Substitutions in a nanobody against a DUF1311 protein

The target was a DUF1311 domain-containing protein from Bacteroidota, and the site was a helical surface on which acidic side chains surround a modest nonpolar patch. The binder was a nanobody, a single antibody domain with three binding loops, CDR1 to CDR3.

Target sequence: MKKNLLTVLLLLLSVGITQAQTREKAQTQDAETKEAINAFKTVDAELNAVFSKILTQYKSDTEFIKNVKEAQELWLKFRAAEVKAKFPDRTPGTYASGHTICVNDYLTELTVSRIVTLKIWLNGTYEGDICSGSVKIN

Starting nanobody: EVQLQASGGGLVQPGGSLRLSCAASGINILFFALSWYRQAPGKQREVVATIRDVDNIKYQDSVEGRFTISRDMAKNTVYLQMNSLKPEDTAVYFCNAQKYYRPSLQYWGQGTQVTVSS

The predicted pose of the binder on its target:
């Protein structure tokens, strides 16, 4: 009888430990989800700032401005399409918990890559670069 | 599996130079803020330098002007060029990669010892 009571107490303790670990993991994942959402919002704001700076610096080149605006509009549609391609709509429950983290991290990566490309126009290029195109000469 | 392999430490005299390297695998460093940290015996680990891109570089005051952080995207590697080394630079140096604005998503390399003594 005392051995059965000790066994029940050990089982109740192990269930309680498992429940606490599960709750801690869920709270950590919620914090990570908010972090991932905020990371994307932050880099998206950086993209908009970089683009606005290009429009200001190059406003006298009307053909470039027309073309870069069109390129950015198409790129924003491309970004959305890339996300749908990597994470297509599926039957509910198909994606693991934390799926929102993965979507936002992918959005962040795509957006960082675009920022790098657009910064070519802010950085400029060297005198004599035959591939300079519309990029300013430093 | 993500790995950051730090190397290039050693013993050097005061005024000398060392170049630390941290080769990354399993991540693309383009998406990470890359840092060098150091820890001297009995002290807390402290950030030495951080790079996200050429416009976003920060140094600890005590090393600014002597140390240069850089990266090579083709080799997926971050460097710390350490010049004018002083005995107080003696520490284990660690590289760190943290995804942009994602402090909970970061990776650490193994340490490499730097010893500055005559």

Every structure and outcome here was a computed estimate, plausible perhaps, but never measured. Residues are numbered sequentially along each chain, without an antibody numbering scheme.

On the target, Ala36, Ala39, Thr42, Val43, Thr108 and Val112 offered surface to pack against. Around them lay the acids Glu32, Glu35, Glu46, Asp105 and Glu109, along with Ile101, Ser113, Val116 and Lys119.

The starting nanobody met this site mainly through CDR3, from Lys99 to Ser104. Its Phe31, in CDR1, rested on target Glu109 and Val112. From CDR2, Arg52 formed a salt bridge with target Glu46, while Asp53 and Asp55 paired with target Lys119. Each design was made from, and compared with, the best sequence so far, called the parent sequence.

The first design, Y100L in CDR3, was favored by the calculation. Tyr100 had packed against target Val112, whereas the smaller leucine only grazed Val112 and Thr108. The neighboring binder residue, Tyr101, gained packing on Val112, so removing the bulky ring may have let the loop settle differently. Y100L was carried forward into the parent sequence.

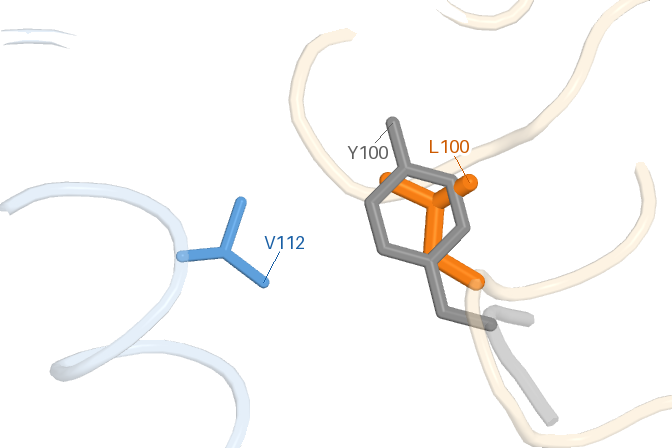
Y100L beside target Val112, with the old side chain in gray, the new one in orange and target residues in blue. Dashes in these pictures mark polar contacts in a single prediction; the text follows the consensus of the predictions, so the two can differ.

R102H, also in CDR3, was strongly disfavored. Arg102 had lain along target Glu35, Ala36 and Ala39 and formed salt bridges with Glu35 and Asp105. With histidine, the nanobody could not be placed reliably on the target. Histidine is shorter and mostly uncharged at neutral pH, so it probably lacked both the reach and the charge to link those acids.

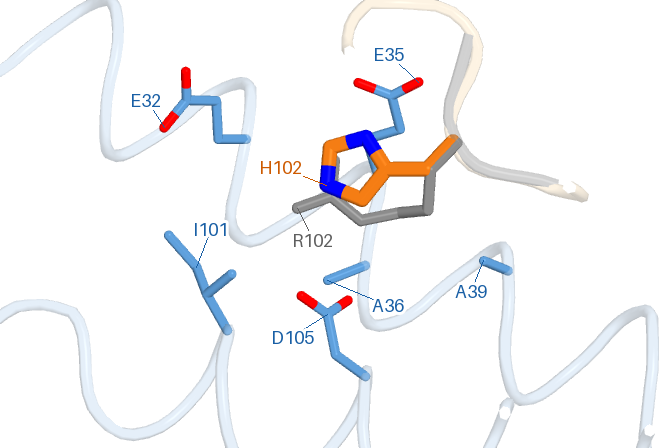
R102H among target Glu32, Glu35, Ala36, Ala39, Ile101 and Asp105.

The next design combined L100I with R102Y, and the calculation disfavored it heavily. In the parent sequence, Leu100 brushed target Thr108 and Val112 while Arg102 paired with the acids, but this variant had no dependable binding arrangement. Losing the positive charge was a plausible cause, though the branched isoleucine could have contributed.

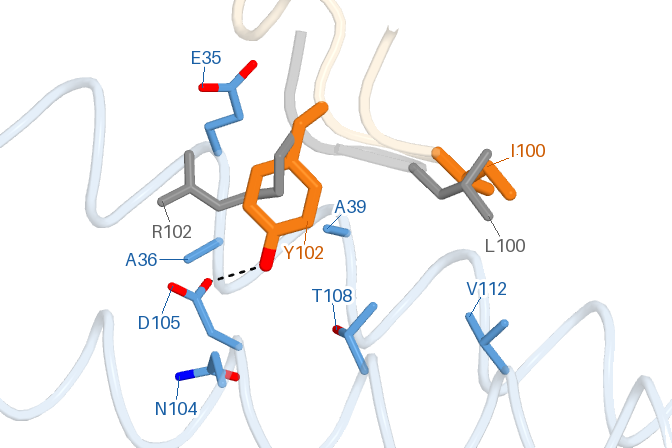
L100I and R102Y with target residues including Glu35, Ala39, Asp105, Thr108 and Val112.

F31N together with R102T was disfavored by a wide margin. The pair removed the CDR1 ring that covered target Glu109 and Val112 as well as the arginine that bridged Glu35 and Asp105, and no convincing complex emerged. Small polar side chains presumably replaced those contacts poorly, but this design could not divide the blame.

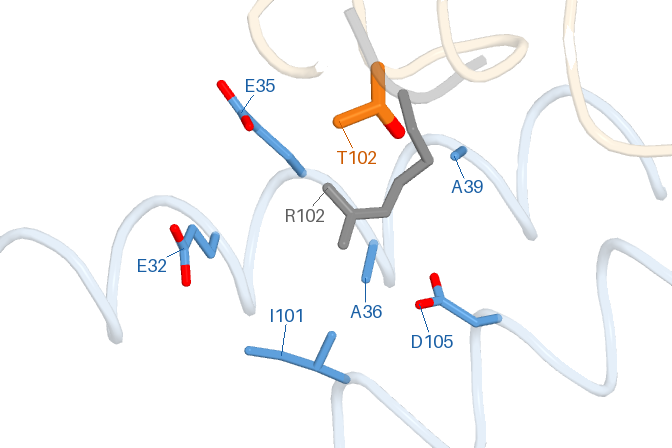
R102T near target Glu32, Glu35, Ala36, Ala39 and Asp105.

The calculation strongly disfavored Y101L, in CDR3. Tyr101 had spread across target Ala39, Thr42, Val43 and Val112, with a hydrogen bond to Glu46. Leucine reached only Ala39 and Thr42, and binder Ser104 also lost its backbone hydrogen bond to target Glu35. Being hydrophobic was apparently not enough here, and a broad ring may have helped seat the rest of the loop.

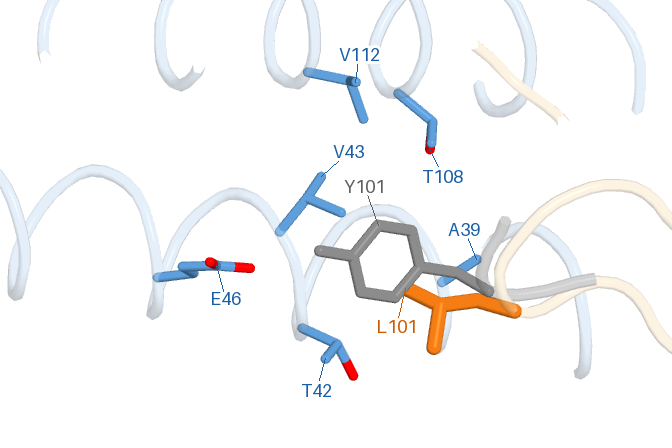
Y101L against target Ala39, Thr42, Val43, Glu46, Thr108 and Val112.

A design carrying L30Y in CDR1 and K99T in CDR3 was sharply disfavored. Leu30 had made glancing contact with target Val112, Ser113 and Val116, and Lys99 had lain against Glu109 in a salt bridge. The variant's placement was too uncertain to interpret. Crowding by the tyrosine and lost packing from the short threonine were both possible explanations.

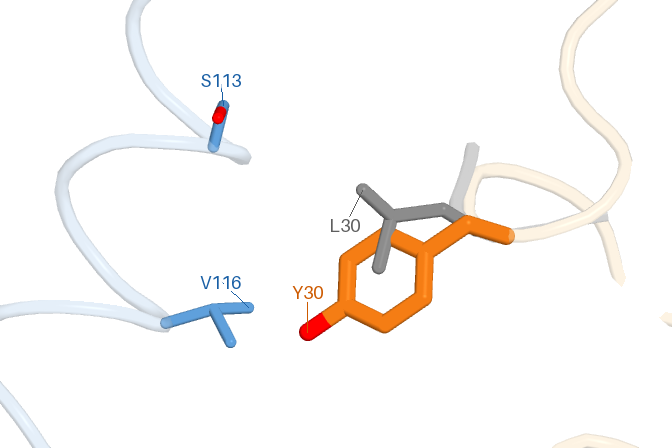
L30Y beside target Ser113 and Val116.

P103E, in CDR3, was neither favored nor disfavored to any clear degree. Proline's packing on target Glu35 gave way to a backbone hydrogen bond with the same residue, a reminder that replacing proline frees a backbone NH. Elsewhere, binder Tyr101 lost its hydrogen bond to target Glu46. Gains and losses may have roughly cancelled, and the parent sequence kept Pro103.

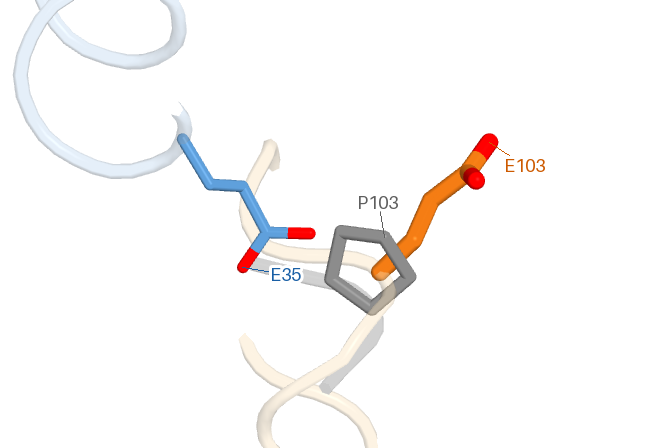
P103E next to target Glu35.

Y101V was heavily disfavored by the calculation. Without the tyrosine that had covered target Ala39, Thr42, Val43 and Val112, the nanobody found no well-defined position. Valine is smaller even than leucine, and probably could not span that patch.

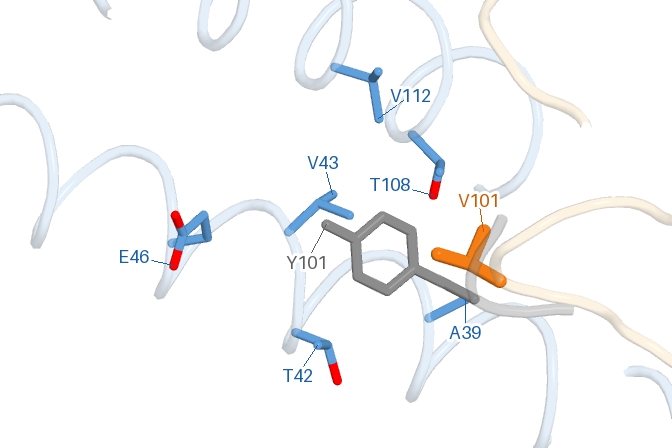
Y101V facing target Ala39, Thr42, Val43, Glu46, Thr108 and Val112.

Pairing L30T with the CDR3 substitution L105F gave a design that the calculation disfavored. Of Leu30's light contacts, threonine kept only the one with target Val112. Binder Leu105 had lacked a consistent partner, and phenylalanine found one in target Arg23. Binder Asp55 gained a salt bridge to target Lys119, while Tyr101 lost its hydrogen bond to target Glu46. The new contacts seemingly did not make up for those given away.

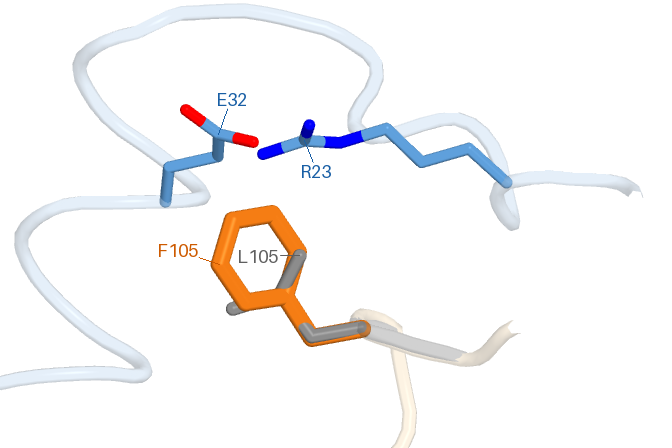
L105F near target Arg23 and Glu32, with the old binder superimposed on the new pose.

F31Y and K99F, made together, were favored. Tyr31 preserved the packing on target Glu109 and Val112 and added a hydrogen bond to Ser113. Phe99 gave up lysine's salt bridge with target Glu109 but lay across Asp105, Thr108 and Glu109, while binder Tyr101 lost its contact with target Val112. Even acidic side chains have carbon stems that a ring can rest on, so broader packing, the new hydrogen bond or both may have outweighed the lost charge pair. Both substitutions joined the parent sequence.

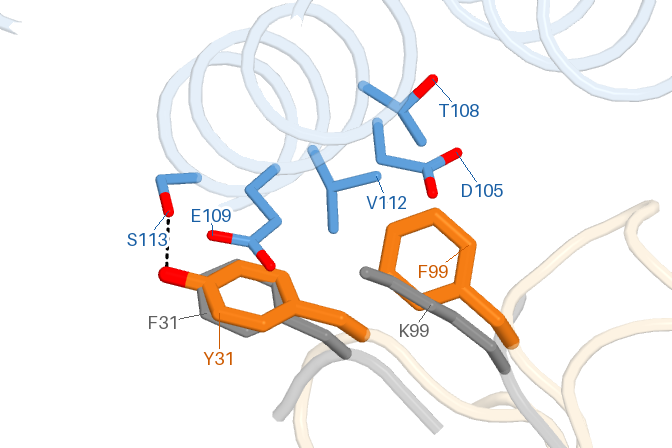
F31Y and K99F along target Asp105, Thr108, Glu109, Val112 and Ser113.

When R102T was tried alone, the calculation strongly disfavored it. Arg102 now formed salt bridges with target Glu32, Glu35 and Asp105 while lying over Ala36 and Ala39, and threonine left no trustworthy complex. This substitution was therefore damaging without F31N, most likely because a short, neutral side chain could not serve that acidic cluster.

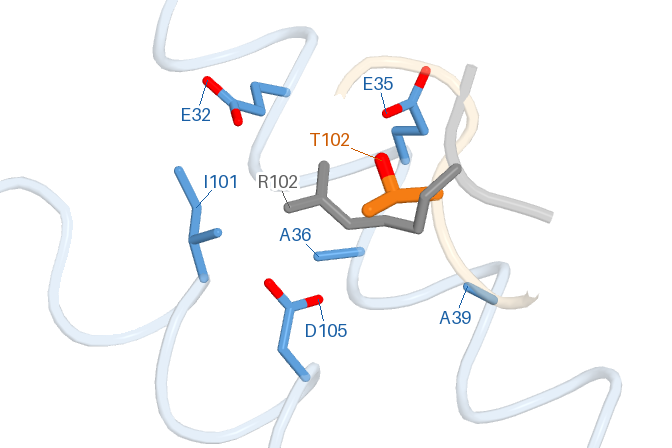
R102T overlaid on the parent's pose, with target Glu32, Glu35, Ala36, Ala39 and Asp105.

L30I with R102D was also disfavored by a large margin. Neither Leu30's light contacts near target Val112 nor Arg102's salt bridges could be compared with their replacements, because the binding orientation became uncertain. Aspartate would put a negative charge among the target's acids, making repulsion the likelier explanation, although the isoleucine was not tested separately.

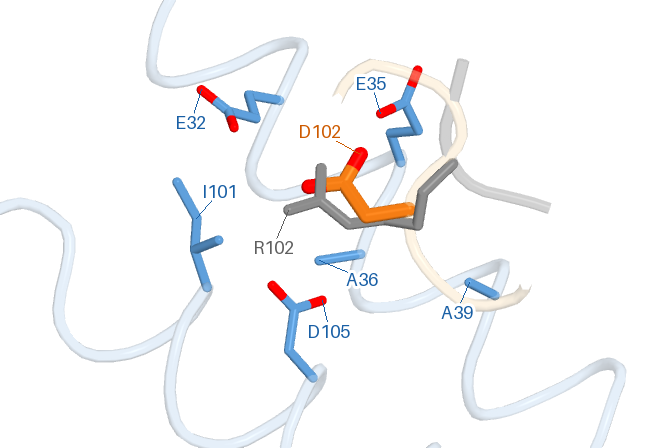
R102D superimposed on the parent's pose, among target Glu32, Glu35, Ala36, Ala39 and Asp105.

The following design carried Y101V and S104Y, and it was sharply disfavored. Tyr101 had packed against target Ala39, Thr42 and Val43, and Ser104 had held target Glu35 through both backbone and side-chain hydrogen bonds. No reliable arrangement replaced these. Since Y101V had already been costly by itself, the result said little about tyrosine at position 104.

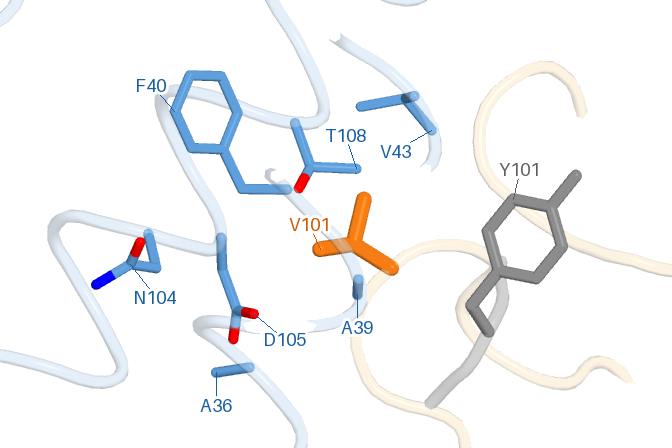
Y101V overlaid on the parent's pose, with target residues including Ala36, Ala39, Phe40, Val43 and Thr108.

For F99Y combined with L105M, the result was a strongly disfavored design. Tyr99 kept packing on target Asp105 and Glu109 and added hydrogen bonds to the Asp105 backbone and to Glu109, but lost Thr108. Binder Leu105 had grazed target Glu35 and Asp105, whereas methionine had no lasting contact. Binder Asp55 gained a salt bridge to target Lys119, and Arg102 lost the one to target Glu32. Accommodating the hydroxyl may have shifted the loop, though methionine could also have been responsible. Extra hydrogen bonds were no guarantee of a better prediction.

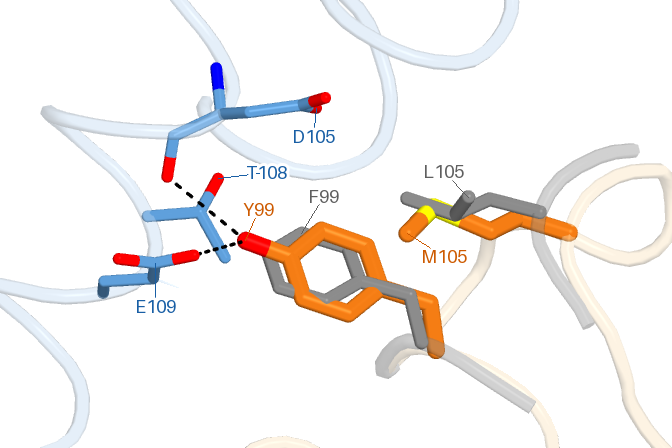
F99Y and L105M beside target Asp105, Thr108 and Glu109.

L30Y returned alongside S104H, and the calculation disfavored the pair heavily. Leu30 had skimmed target Val112, Ser113 and Val116, and Ser104 had hydrogen-bonded to Glu35, but the variant could not be positioned with confidence. Both replacements added bulk close to the target, so crowding at either spot was plausible.

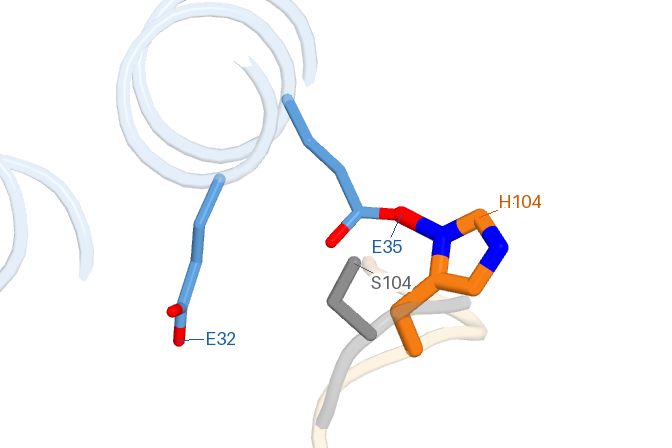
S104H near target Glu32 and Glu35.

Y31R, in CDR1, was strongly disfavored. Tyr31 had rested on target Glu109 and Val112 with a hydrogen bond to Ser113, and arginine produced no credible complex. A positive charge might seem a natural partner for Glu109, but this position appeared to depend more on the packing of an aromatic ring.

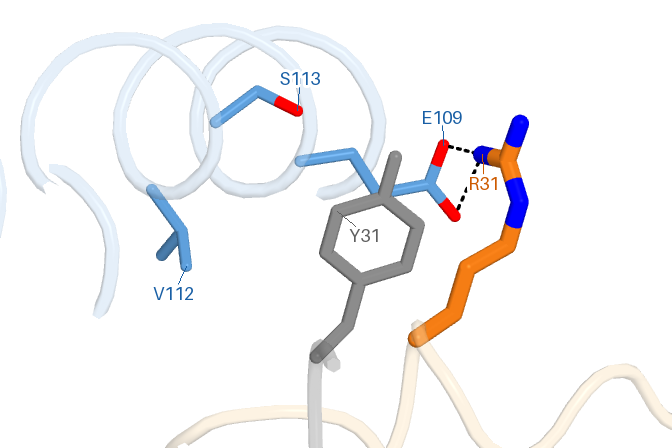
Y31R against target Glu109, Val112 and Ser113.

Next came Y101F with L105K, a design the calculation favored. Phe101 covered target Ala39, Thr42 and Val43 just as tyrosine had. The tyrosine's earlier hydrogen bond to target Glu46 was already absent in this parent, so its hydroxyl was probably dispensable. Binder Lys105 replaced leucine's faint contacts with a salt bridge to target Asp105, and Arg102 gained packing on that same acid. The added charge was an appealing explanation, though neither substitution was tested alone. Both were carried forward.

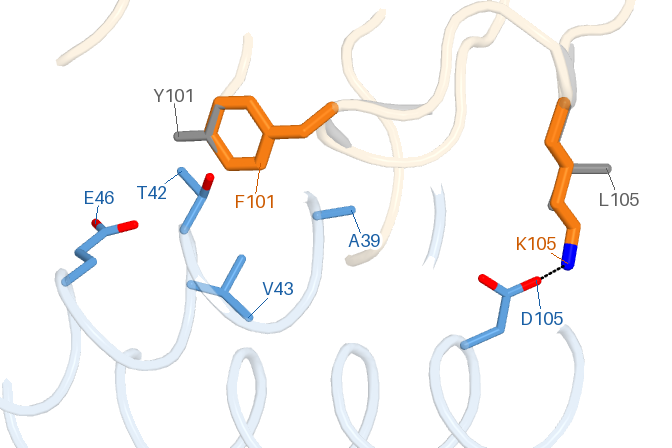
Y101F and L105K with target Ala39, Thr42, Val43, Glu46 and Asp105.

F32I in CDR1, together with F99R, was disfavored by a wide margin. Binder position 32 had no consistent target contact before or after. Arg99 formed a salt bridge with target Glu109 but surrendered phenylalanine's packing across Asp105, Thr108 and Glu109. Target Asp105 also lost its packing with binder Arg102 and its salt bridge with Lys105. Gains from binder Leu30 on target Val112 and from Asp55 with target Lys119 evidently did not compensate. The ring at 99 may have supported the neighboring contacts, or F32I may have disturbed the nanobody's own loop structure.

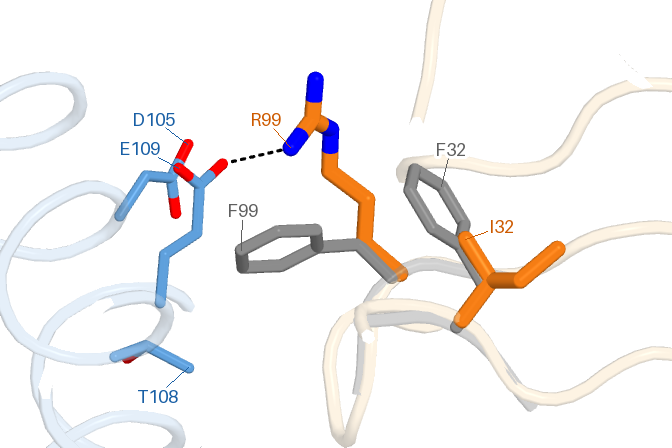
F99R and F32I with target Asp105, Thr108 and Glu109.

The best design overall carried F31Y, K99F, Y100L, Y101F and L105K. The calculation strongly favored it over the starting nanobody, and its interface was predicted with confidence.

Final nanobody: EVQLQASGGGLVQPGGSLRLSCAASGINILYFALSWYRQAPGKQREVVATIRDVDNIKYQDSVEGRFTISRDMAKNTVYLQMNSLKPEDTAVYFCNAQFLFRPSKQYWGQGTQVTVSS

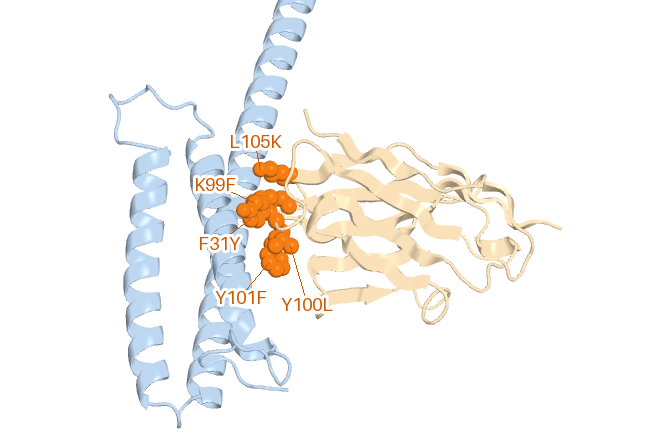
The whole final complex, with the target in pale blue, the nanobody in pale orange and the side chains that differ from the start as orange spheres.

Against this target, the predictions favored a CDR3 that brought positive charge to the cluster of Glu32, Glu35 and Asp105. Arginine at binder position 102 reached all of these acids, and every design that replaced it was strongly disfavored. Lysine at 105 added a salt bridge, while serine at 104 hydrogen-bonded to target Glu35. Position 103 accepted either proline or glutamate. In CDR2, Arg52 and Asp53 paired with target Glu46 and Lys119, though neither was varied.

Elsewhere, the predictions favored aromatic packing. Binder position 101 suited phenylalanine or tyrosine over target Ala39, Thr42 and Val43, and position 31 suited a ring over Glu109 and Val112, with tyrosine also reaching Ser113. The best designs had phenylalanine at 99, while leucine was preferred to tyrosine at 100. The changes to avoid were losing Arg102, shrinking 101 to an aliphatic side chain, and swapping a well-packed ring for arginine merely because an acid lay nearby. Bulky rings at 30 and 104, and tyrosine at 99, also looked unpromising, although they were only tried alongside other substitutions.